# A helical minibinder against a SpoIIAA-like protein

The starting design is a 77-residue minibinder that lays its first helix across a mostly helical surface of a SpoIIAA-like protein from Pseudomonadota, with its second helix adding contacts alongside. All structures and binding outcomes here are computational estimates, and none has been measured.

Target sequence: MSVRFTIDHAARFVHAVAEGVCTLKDLEDYLDQIVVQGAMPYRKLWDCSQAKYQYTDADVMEVGARVSVYANMDPRGPIAIVATSPSTIEASLRFANLGGAKRPVKVFSTEAEARRWLFSQPEN

Starting binder: GMTEEEKKKKIKFHLIEARIALRLAEKYFKALKEELEKIEETGEGSEEEARRLYKLGVNMLEIAMDKLEEVAEVLAQ

A model of the two together, with the target as the first chain:
């Protein structure tokens, strides 16, 4: 699995790390777990600094439809994205902005800055 | 109206949404079954969690039907 994550229900916090080639299935499996475990409103730290996305417009449509379905349920909590390459930043923002309901999204080059911002944000 | 290309994209998007909602409903009901088994067999499960999983599963079925109705509306144009 190119995506590893932990859900801390007490802290209402998700830490996800993507490494290597991140497939559509890896993203779908991660997103489904966030929904099933009730972590949609939690603060999310998504570290894809060591990841490479390979996706098509059809893949973007699939993820977008998935996020749209989730948005009909619980409001999404804020997400801080750790990414350094321009292509990974663009892809992460594209995915983070898909779906219906808006949520705070910001990109950082370091985990420390991402955590600082993330925990300054309100939960849902 | 929409062009034929726009209709096709809208139909495709809603069909994908419906499929995803149905898959999630299945996952919720599987998790519900597992939670009920914990309650019955070990006394550890949570009735609150079971109720949550049931409600979310049913809600996903409703979302799937709503998306299929959207498809039907586009096809009727």
């Amino acid at each position: 699995m190119s995506v590893r994550f932990t859900i801390d229900h007490a802290a209402r916090f998700v830490h996800a790390v993507a490494e290597g080639v991140c497939t559509l299935k890896d993203l779908e499996d991660y997103l489904d777990q966030i929904v099933v475990q009730g972590a949609m409103p939690y603060r999310k730290l998504w570290d894809c600094s060591q990841a490479k996305y390979q996706y098509t417009d059809a893949d973007v449509m699939e993820v977008g439809a998935r996020v749209s379905v989730y948005a009909n349920m619980d409001p999404r909590g804020p997400i801080a994205i750790v990414a350094t390459s321009p292509s990974t930043i663009e892809a992460s923002l594209r995915f983070a902005n898909l779906g219906g309901a808006k949520r705070p999204v910001k990109v950082f080059s370091t985990e420390a800055e991402a955590r600082r911002w993330l925990f300054s944000q309100p939960e849902n | 109206g929409m062009t034929e290309e726009e209709k096709k994209k809208k139909i495709k998007f809603h069909l994908i949404e419906a499929r995803i909602a149905l898959r999630l409903a299945e996952k919720y009901f599987k998790a519900l079954k597992e939670e009920l088994e914990k309650i019955e067999e070990t006394g550890e499960g949570s009735e609150e969690e079971a109720r949550r999983l049931y409600k979310l599963g049913v809600n996903m079925l409703e979302i799937a039907m709503d998306k299929l109705e959207e498809v039907a509306e586009v096809l009727a144009q």

The binder's Phe13, Ile16, Glu17 and Ile20 surround the target's Ala65, while its Arg19 and Lys27 form salt bridges with target Glu62 and Asp32, respectively. Farther along, binder Tyr28 rests against target Val35, Val36 and Met73. Each variant is made from, and compared with, the best design so far, called the reference.

## The middle of the first helix

What happens with Ile20→Leu? The variant is less likely to bind, by the model. Isoleucine lies against the target's Ala65, Arg66 and Val69, whereas leucine loses Val69. Since both are hydrophobic and equal in size, the position of the branch probably matters.

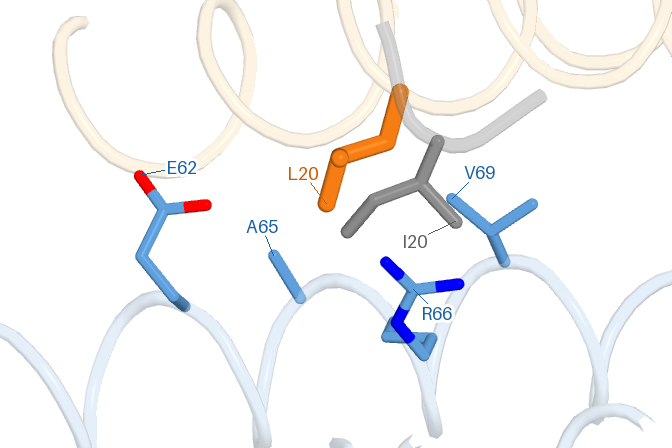
Ile20→Leu beside target Glu62, Ala65, Arg66 and Val69, with the old side chain gray, the new one orange and the target's residues blue. Here and below, any dashes link polar atoms that lie close in one sampled model; the discussion ignores those that don't recur across predictions.

How does Glu17→Asn/Ile63→Leu fare? The pair is predicted to be very harmful. In the reference, binder Glu17 touches target Ala65 and Val69 and hydrogen-bonds to Ser68, while binder Ile63 meets target Asn72. The shorter asparagine may not reach the serine, but the variant cannot be placed reliably on the target, and neither change can be blamed alone.

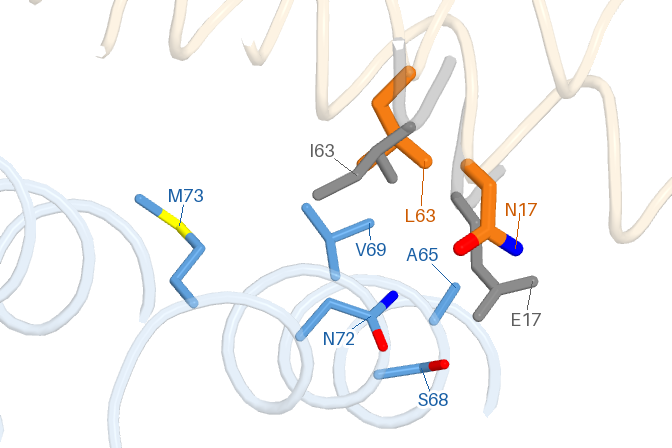
Glu17→Asn/Ile63→Leu with target Ala65, Ser68, Val69, Asn72 and Met73.

What about Glu17→Tyr/Tyr28→Lys? By the model, binding becomes far less likely, and no dependable arrangement of the complex emerges. A bulky ring replaces the partner of target Ser68, and a charge replaces the ring covering target Val35, Val36 and Met73. Either could plausibly spoil the fit.

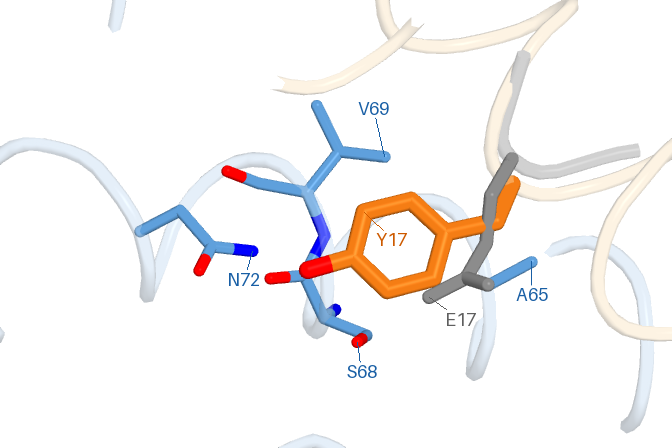
Glu17→Tyr, laid onto the earlier design's pose, near target Ala65, Ser68, Val69 and Asn72.

What does Ile16→Asn do? It is predicted to be harmful. Isoleucine nestles among the target's Met61, Glu62 and Ala65; asparagine leaves Met61 and only grazes the others. A small polar amide seems a poor substitute for hydrocarbon on this patch.

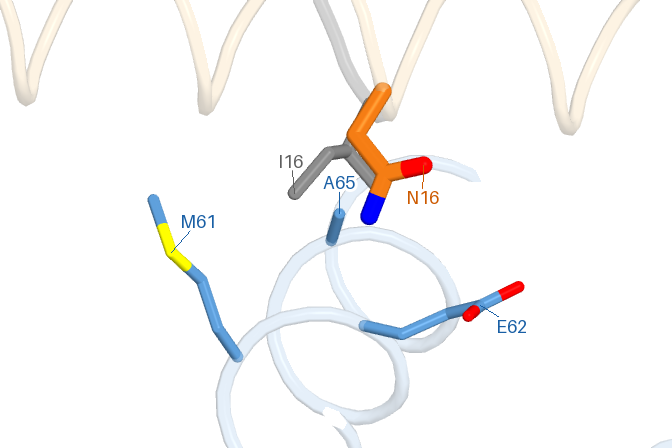
Ile16→Asn next to target Met61, Glu62 and Ala65.

How does the charge reversal Glu17→Lys turn out? The model makes this variant less likely to bind. Lysine still touches target Val69 but gives up Ala65 and the hydrogen bond to Ser68, and binder Phe13 slips off target Gly64. Unlike glutamate, a charged lysine side chain cannot accept a hydrogen bond, which may explain part of the cost.

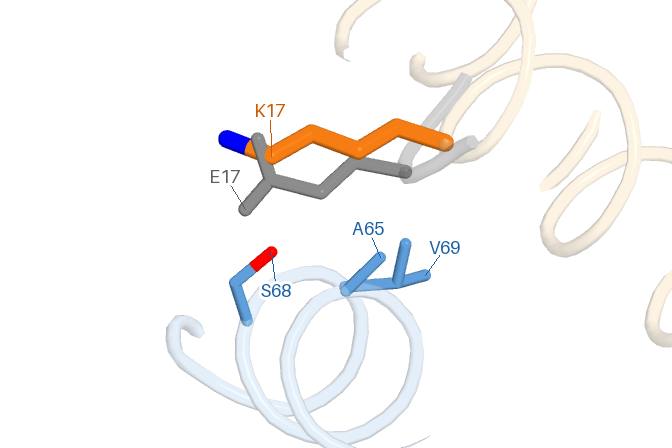
Glu17→Lys facing target Ala65, Ser68 and Val69.

What follows from Ile16→Glu/Ala21→Val/Tyr28→Trp? Together they are predicted to be very harmful. The variant's placement is too uncertain to read, so only the old contacts offer clues. Position 16 would bring a negative charge beside target Glu62, position 21 would add bulk where alanine just brushes target Val69, and tryptophan may crowd the tyrosine's site.

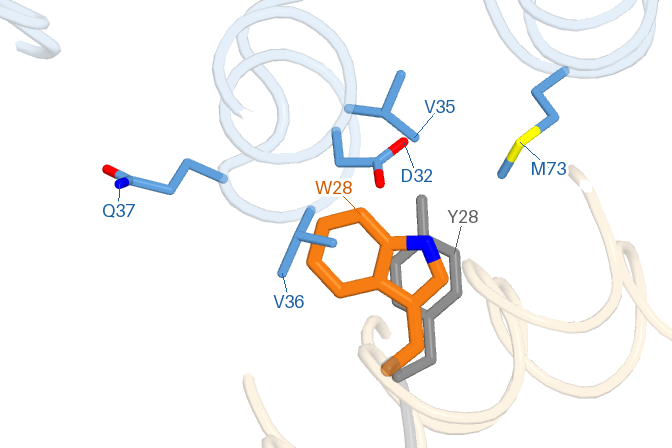
Tyr28→Trp, laid onto the earlier design's pose, among target Asp32, Val35, Val36, Gln37 and Met73.

## Contacts along both helices

What is the effect of Ile63→Val? The variant is more likely to bind, by the model, and becomes the reference. Isoleucine touches target Asn72, but the smaller valine has no consistent partner in this structure, and binder Leu24 also loses target Tyr70. These contacts do not explain the gain.

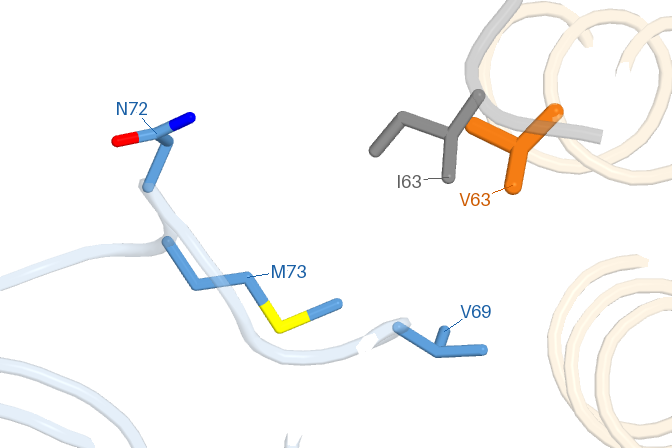
Ile63→Val near target Val69, Asn72 and Met73.

With Val63 carried forward, how does Phe13→Met/Lys27→His/Met60→Leu do? The prediction is that it is very harmful. Position 13 trades target Gly64 for Met61 while keeping Ala65. Histidine touches target Asp32 and Val36 but lacks lysine's salt bridge to Asp32, and leucine only skims the target Met73 that methionine rests on. Although binder Tyr28 picks up that Met73, the lost charge pairing and looser packing may outweigh it.

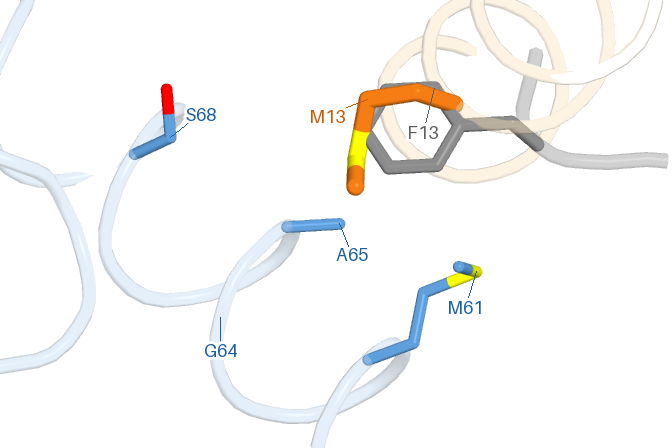
Phe13→Met with target Met61, Gly64, Ala65 and Ser68.

And Phe13→Leu/Ile20→Val/Tyr28→Pro? This combination is less likely to bind, by the model. Leucine loses the ring's hold on target Gly64 and Ala65, valine retains only target Arg66, and proline hardly reaches target Val36. Binder Lys12 and Ile16 also shed contacts, while Ala21 and Leu24 gain some. Smaller side chains probably leave the interface underfilled, and proline may distort the helix.

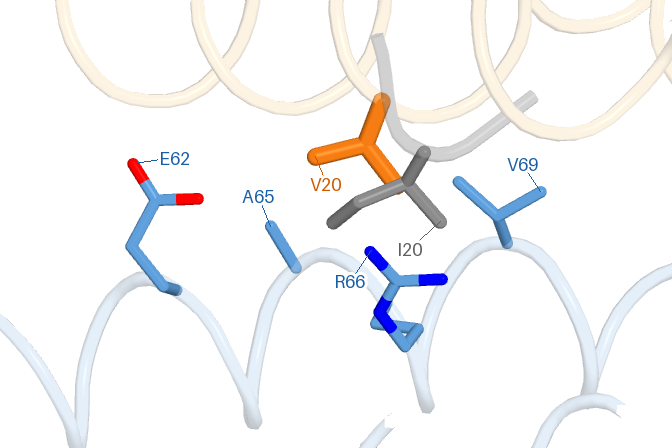
Ile20→Val beside target Glu62, Ala65, Arg66 and Val69.

Where does Glu17→Asp/Met60→Lys lead? The model finds it far less likely to bind and cannot settle on a trustworthy complex. Aspartate keeps the charge but may fall short of target Ser68, while lysine puts a charge where methionine meets the nonpolar target Met73. Their separate effects are unknown.

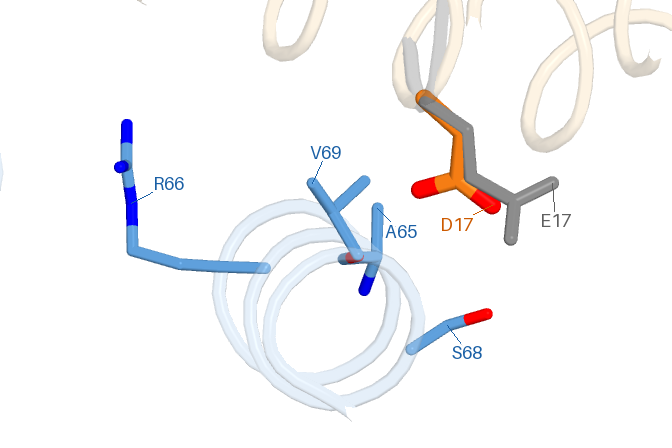
Glu17→Asp, laid onto the earlier design's pose, by target Ala65, Arg66, Ser68 and Val69.

Does Arg19→Lys make a difference? Yes, it is predicted to be harmful. Arginine forms a salt bridge with target Glu62, which lysine scarcely contacts. Positive charge alone appears insufficient; arginine's longer reach and broad hydrogen-bonding tip probably suit the gap better.

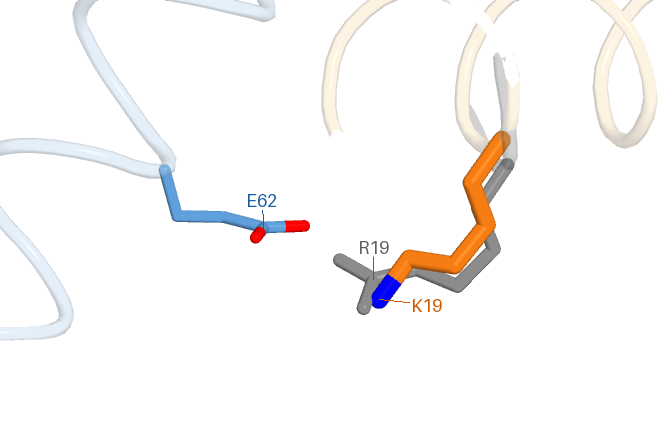
Arg19→Lys opposite target Glu62.

## The ends and surroundings of the interface

What comes of Lys12→Ile/Tyr28→Phe? The pair is predicted to be helpful, and both changes enter the reference. Position 12 touches target Met61 before and after. Tyrosine in the preceding reference rests only on target Val36, whereas phenylalanine covers Val35, Val36 and Met73. Binder Leu24 also regains target Tyr70, and binder Met60 regains target Val69. Removing a charge and a hydroxyl may suit these nonpolar patches, though the credit cannot be divided.

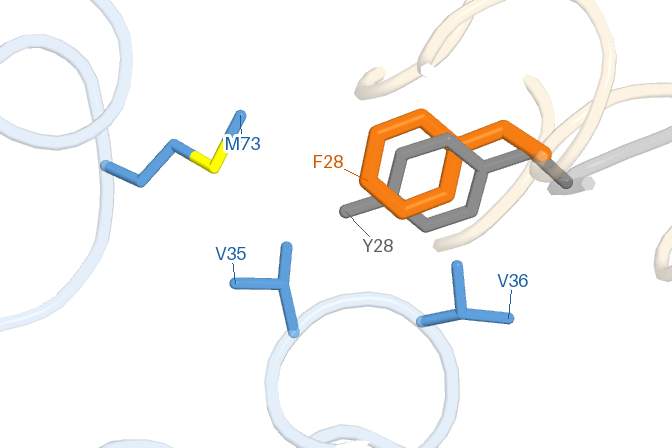
Tyr28→Phe against target Val35, Val36 and Met73.

How does the new reference respond to Lys67→His? Binding is far less likely, by the model. Lysine only brushes target Ser68, and histidine has no lasting contact. Elsewhere, binder Phe13 loses target Gly64 and Ala65, and binder Ile16 loses target Met61. The effect may therefore be indirect, through the seating of the first helix.

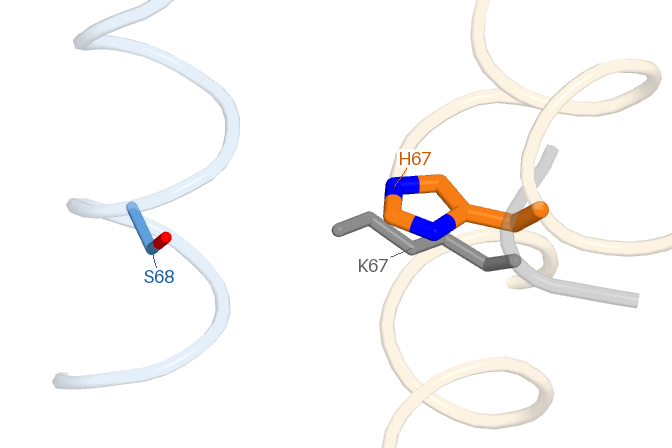
Lys67→His near target Ser68.

What does Leu32→Tyr bring? It is predicted to be harmless but of no clear benefit, so the reference keeps leucine. Neither side chain engages the target consistently, which probably explains the tolerance.

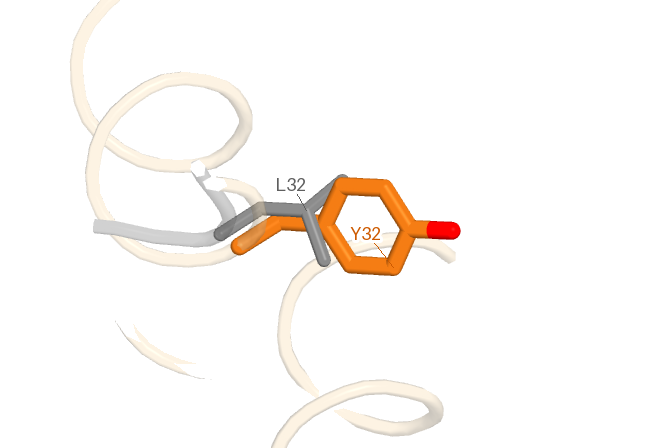
Leu32→Tyr on the binder, with no target residue close enough to be drawn.

What happens with Glu4→Pro/Glu40→Asp/Asn59→Leu? By the model, this variant is more likely to bind, and it becomes the reference with all three changes. Binder positions 4 and 40 have no regular target contact before or after. Position 59 exchanges a hydrogen bond to the backbone of target Asn72 for light contact with Asn72 and Met73, and binder Leu56 settles back against that methionine. A more hydrophobic surface there might help, but no change is tested alone.

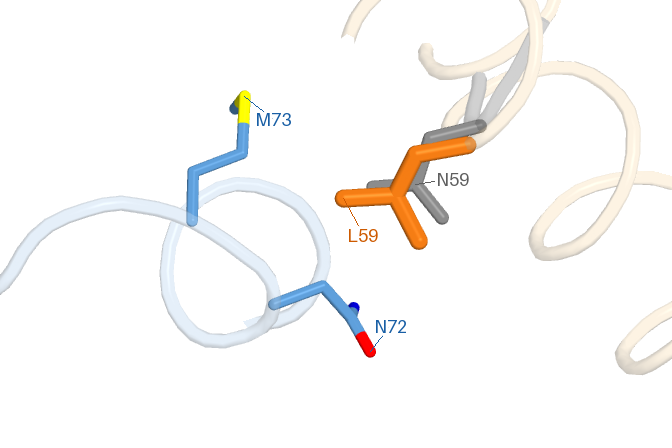
Asn59→Leu beside target Asn72 and Met73.

## The hydrophobic patches and their neighbours

How does Phe28→Asn/Val63→Asn compare? It is predicted to be very harmful, with no credible placement on the target. In the reference, binder Phe28 covers target Val35, Val36 and Met73, and binder Val63 now touches target Asn72. Swapping both for polar amides presumably removes useful hydrophobic surface.

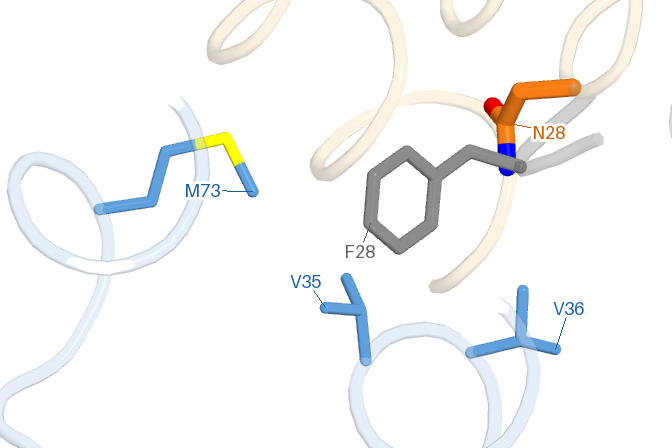
Phe28→Asn with target Val35, Val36 and Met73.

What about Ile20→Phe/Leu24→Ser? The model rates this variant less likely to bind. The ring keeps target Arg66 and Val69 and reaches Tyr70 but leaves Ala65, while serine loses leucine's contacts with target Asp32 and Tyr70. Despite gains elsewhere around target Val69 and Met73, binder Phe28 leaves target Val35 and Val36, and binder Arg52 loses its hydrogen bond to the Val36 backbone. The redistributed bulk may tilt the binder.

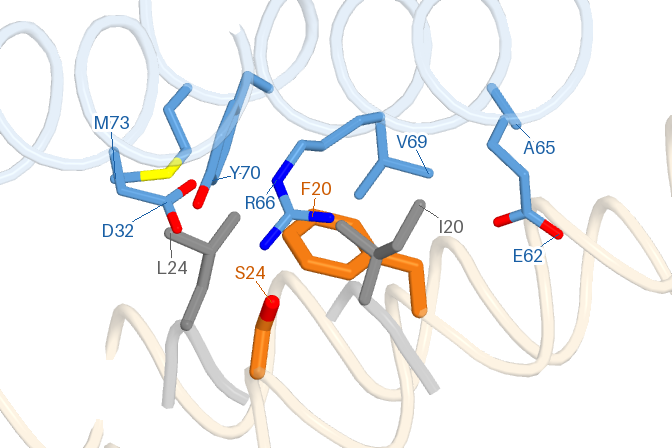
Ile20→Phe/Leu24→Ser among target residues including Asp32, Ala65, Arg66, Val69 and Tyr70.

Does Lys9→Arg make a difference? The variant is about as likely to bind as the reference, by the model, and is not carried forward. The charge is preserved, and neither side chain holds a steady contact with the target.

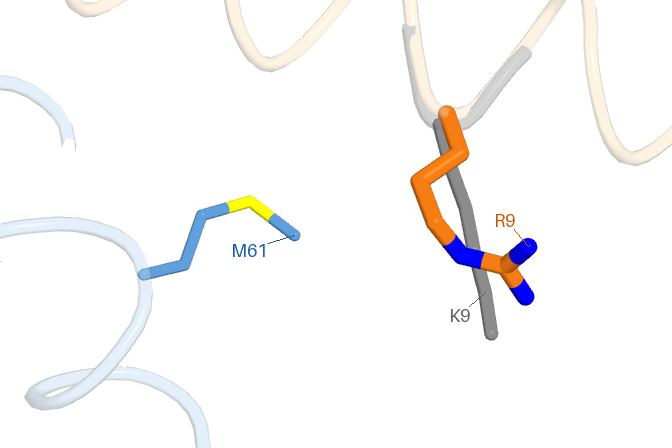
Lys9→Arg near target Met61.

What results from Ile20→Tyr/Arg52→Trp? These changes are predicted to be very harmful. Tyrosine touches target Arg66 and Val69 but loses Ala65, and tryptophan offers nothing in place of arginine's hydrogen bond to the backbone of target Val36. Binder Leu24 also parts from target Asp32, and binder Phe28 from target Val35. Both an ill-fitting ring and the missing hydrogen bond could contribute.

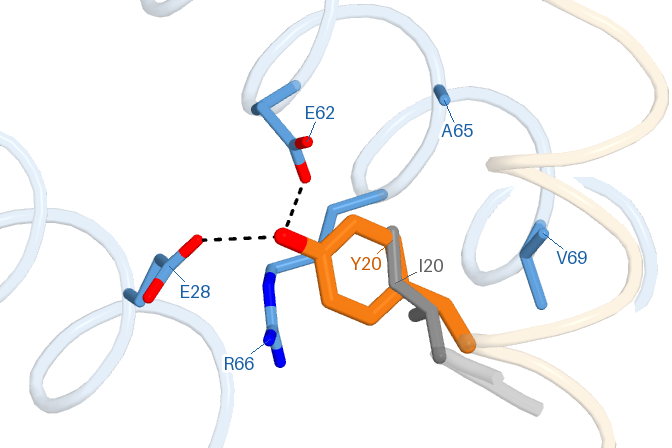
Ile20→Tyr with target Glu28, Glu62, Ala65, Arg66 and Val69.

## The interface as a whole

The best design overall carries Glu4→Pro/Lys12→Ile/Tyr28→Phe/Glu40→Asp/Asn59→Leu/Ile63→Val. By the model, it is far more likely to bind than the starting design, and its interface is predicted with confidence.

Final binder: GMTPEEKKKKIIFHLIEARIALRLAEKFFKALKEELEKIDETGEGSEEEARRLYKLGVLMLEVAMDKLEEVAEVLAQ

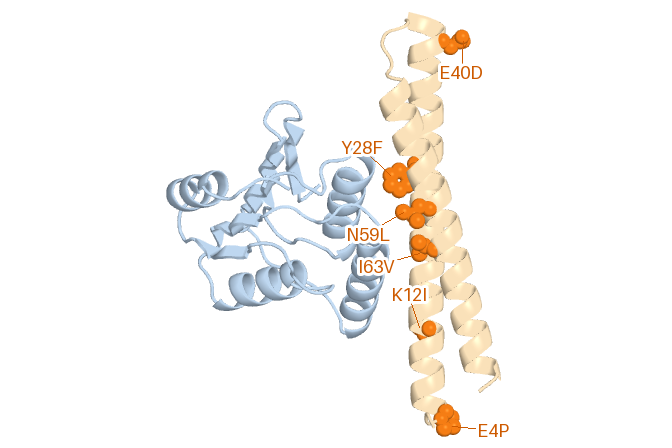
The final complex, with the target pale blue, the binder pale orange and the side chains that differ from the start as orange spheres.

What, then, does this target want from a binder? The predictions favor a closely fitted hydrophobic stripe along the first helix. Binder Phe13, Ile16 and Ile20 enclose target Ala65, binder Leu24 reaches target Tyr70, and binder Phe28 covers target Val35, Val36 and Met73. From the second helix, Leu56, Met60 and the compact Val63 add nonpolar contact around target Val69, Asn72 and Met73.

They also favor long polar side chains beside that stripe: Glu17 for target Ser68, Arg19 for target Glu62, Lys27 for target Asp32 and Arg52 for the backbone of target Val36. Single changes directly support the binder's Ile16, Glu17, Arg19, Ile20, Val63 and Lys67; the case for the others rests on contacts or combined changes.

The predictions argue against polar replacements within the stripe, reshaping binder position 20, replacing Glu17 and shortening Arg19. They also call for care with seemingly mild changes, since even the binder's peripheral Lys67 cannot become histidine without a large predicted cost.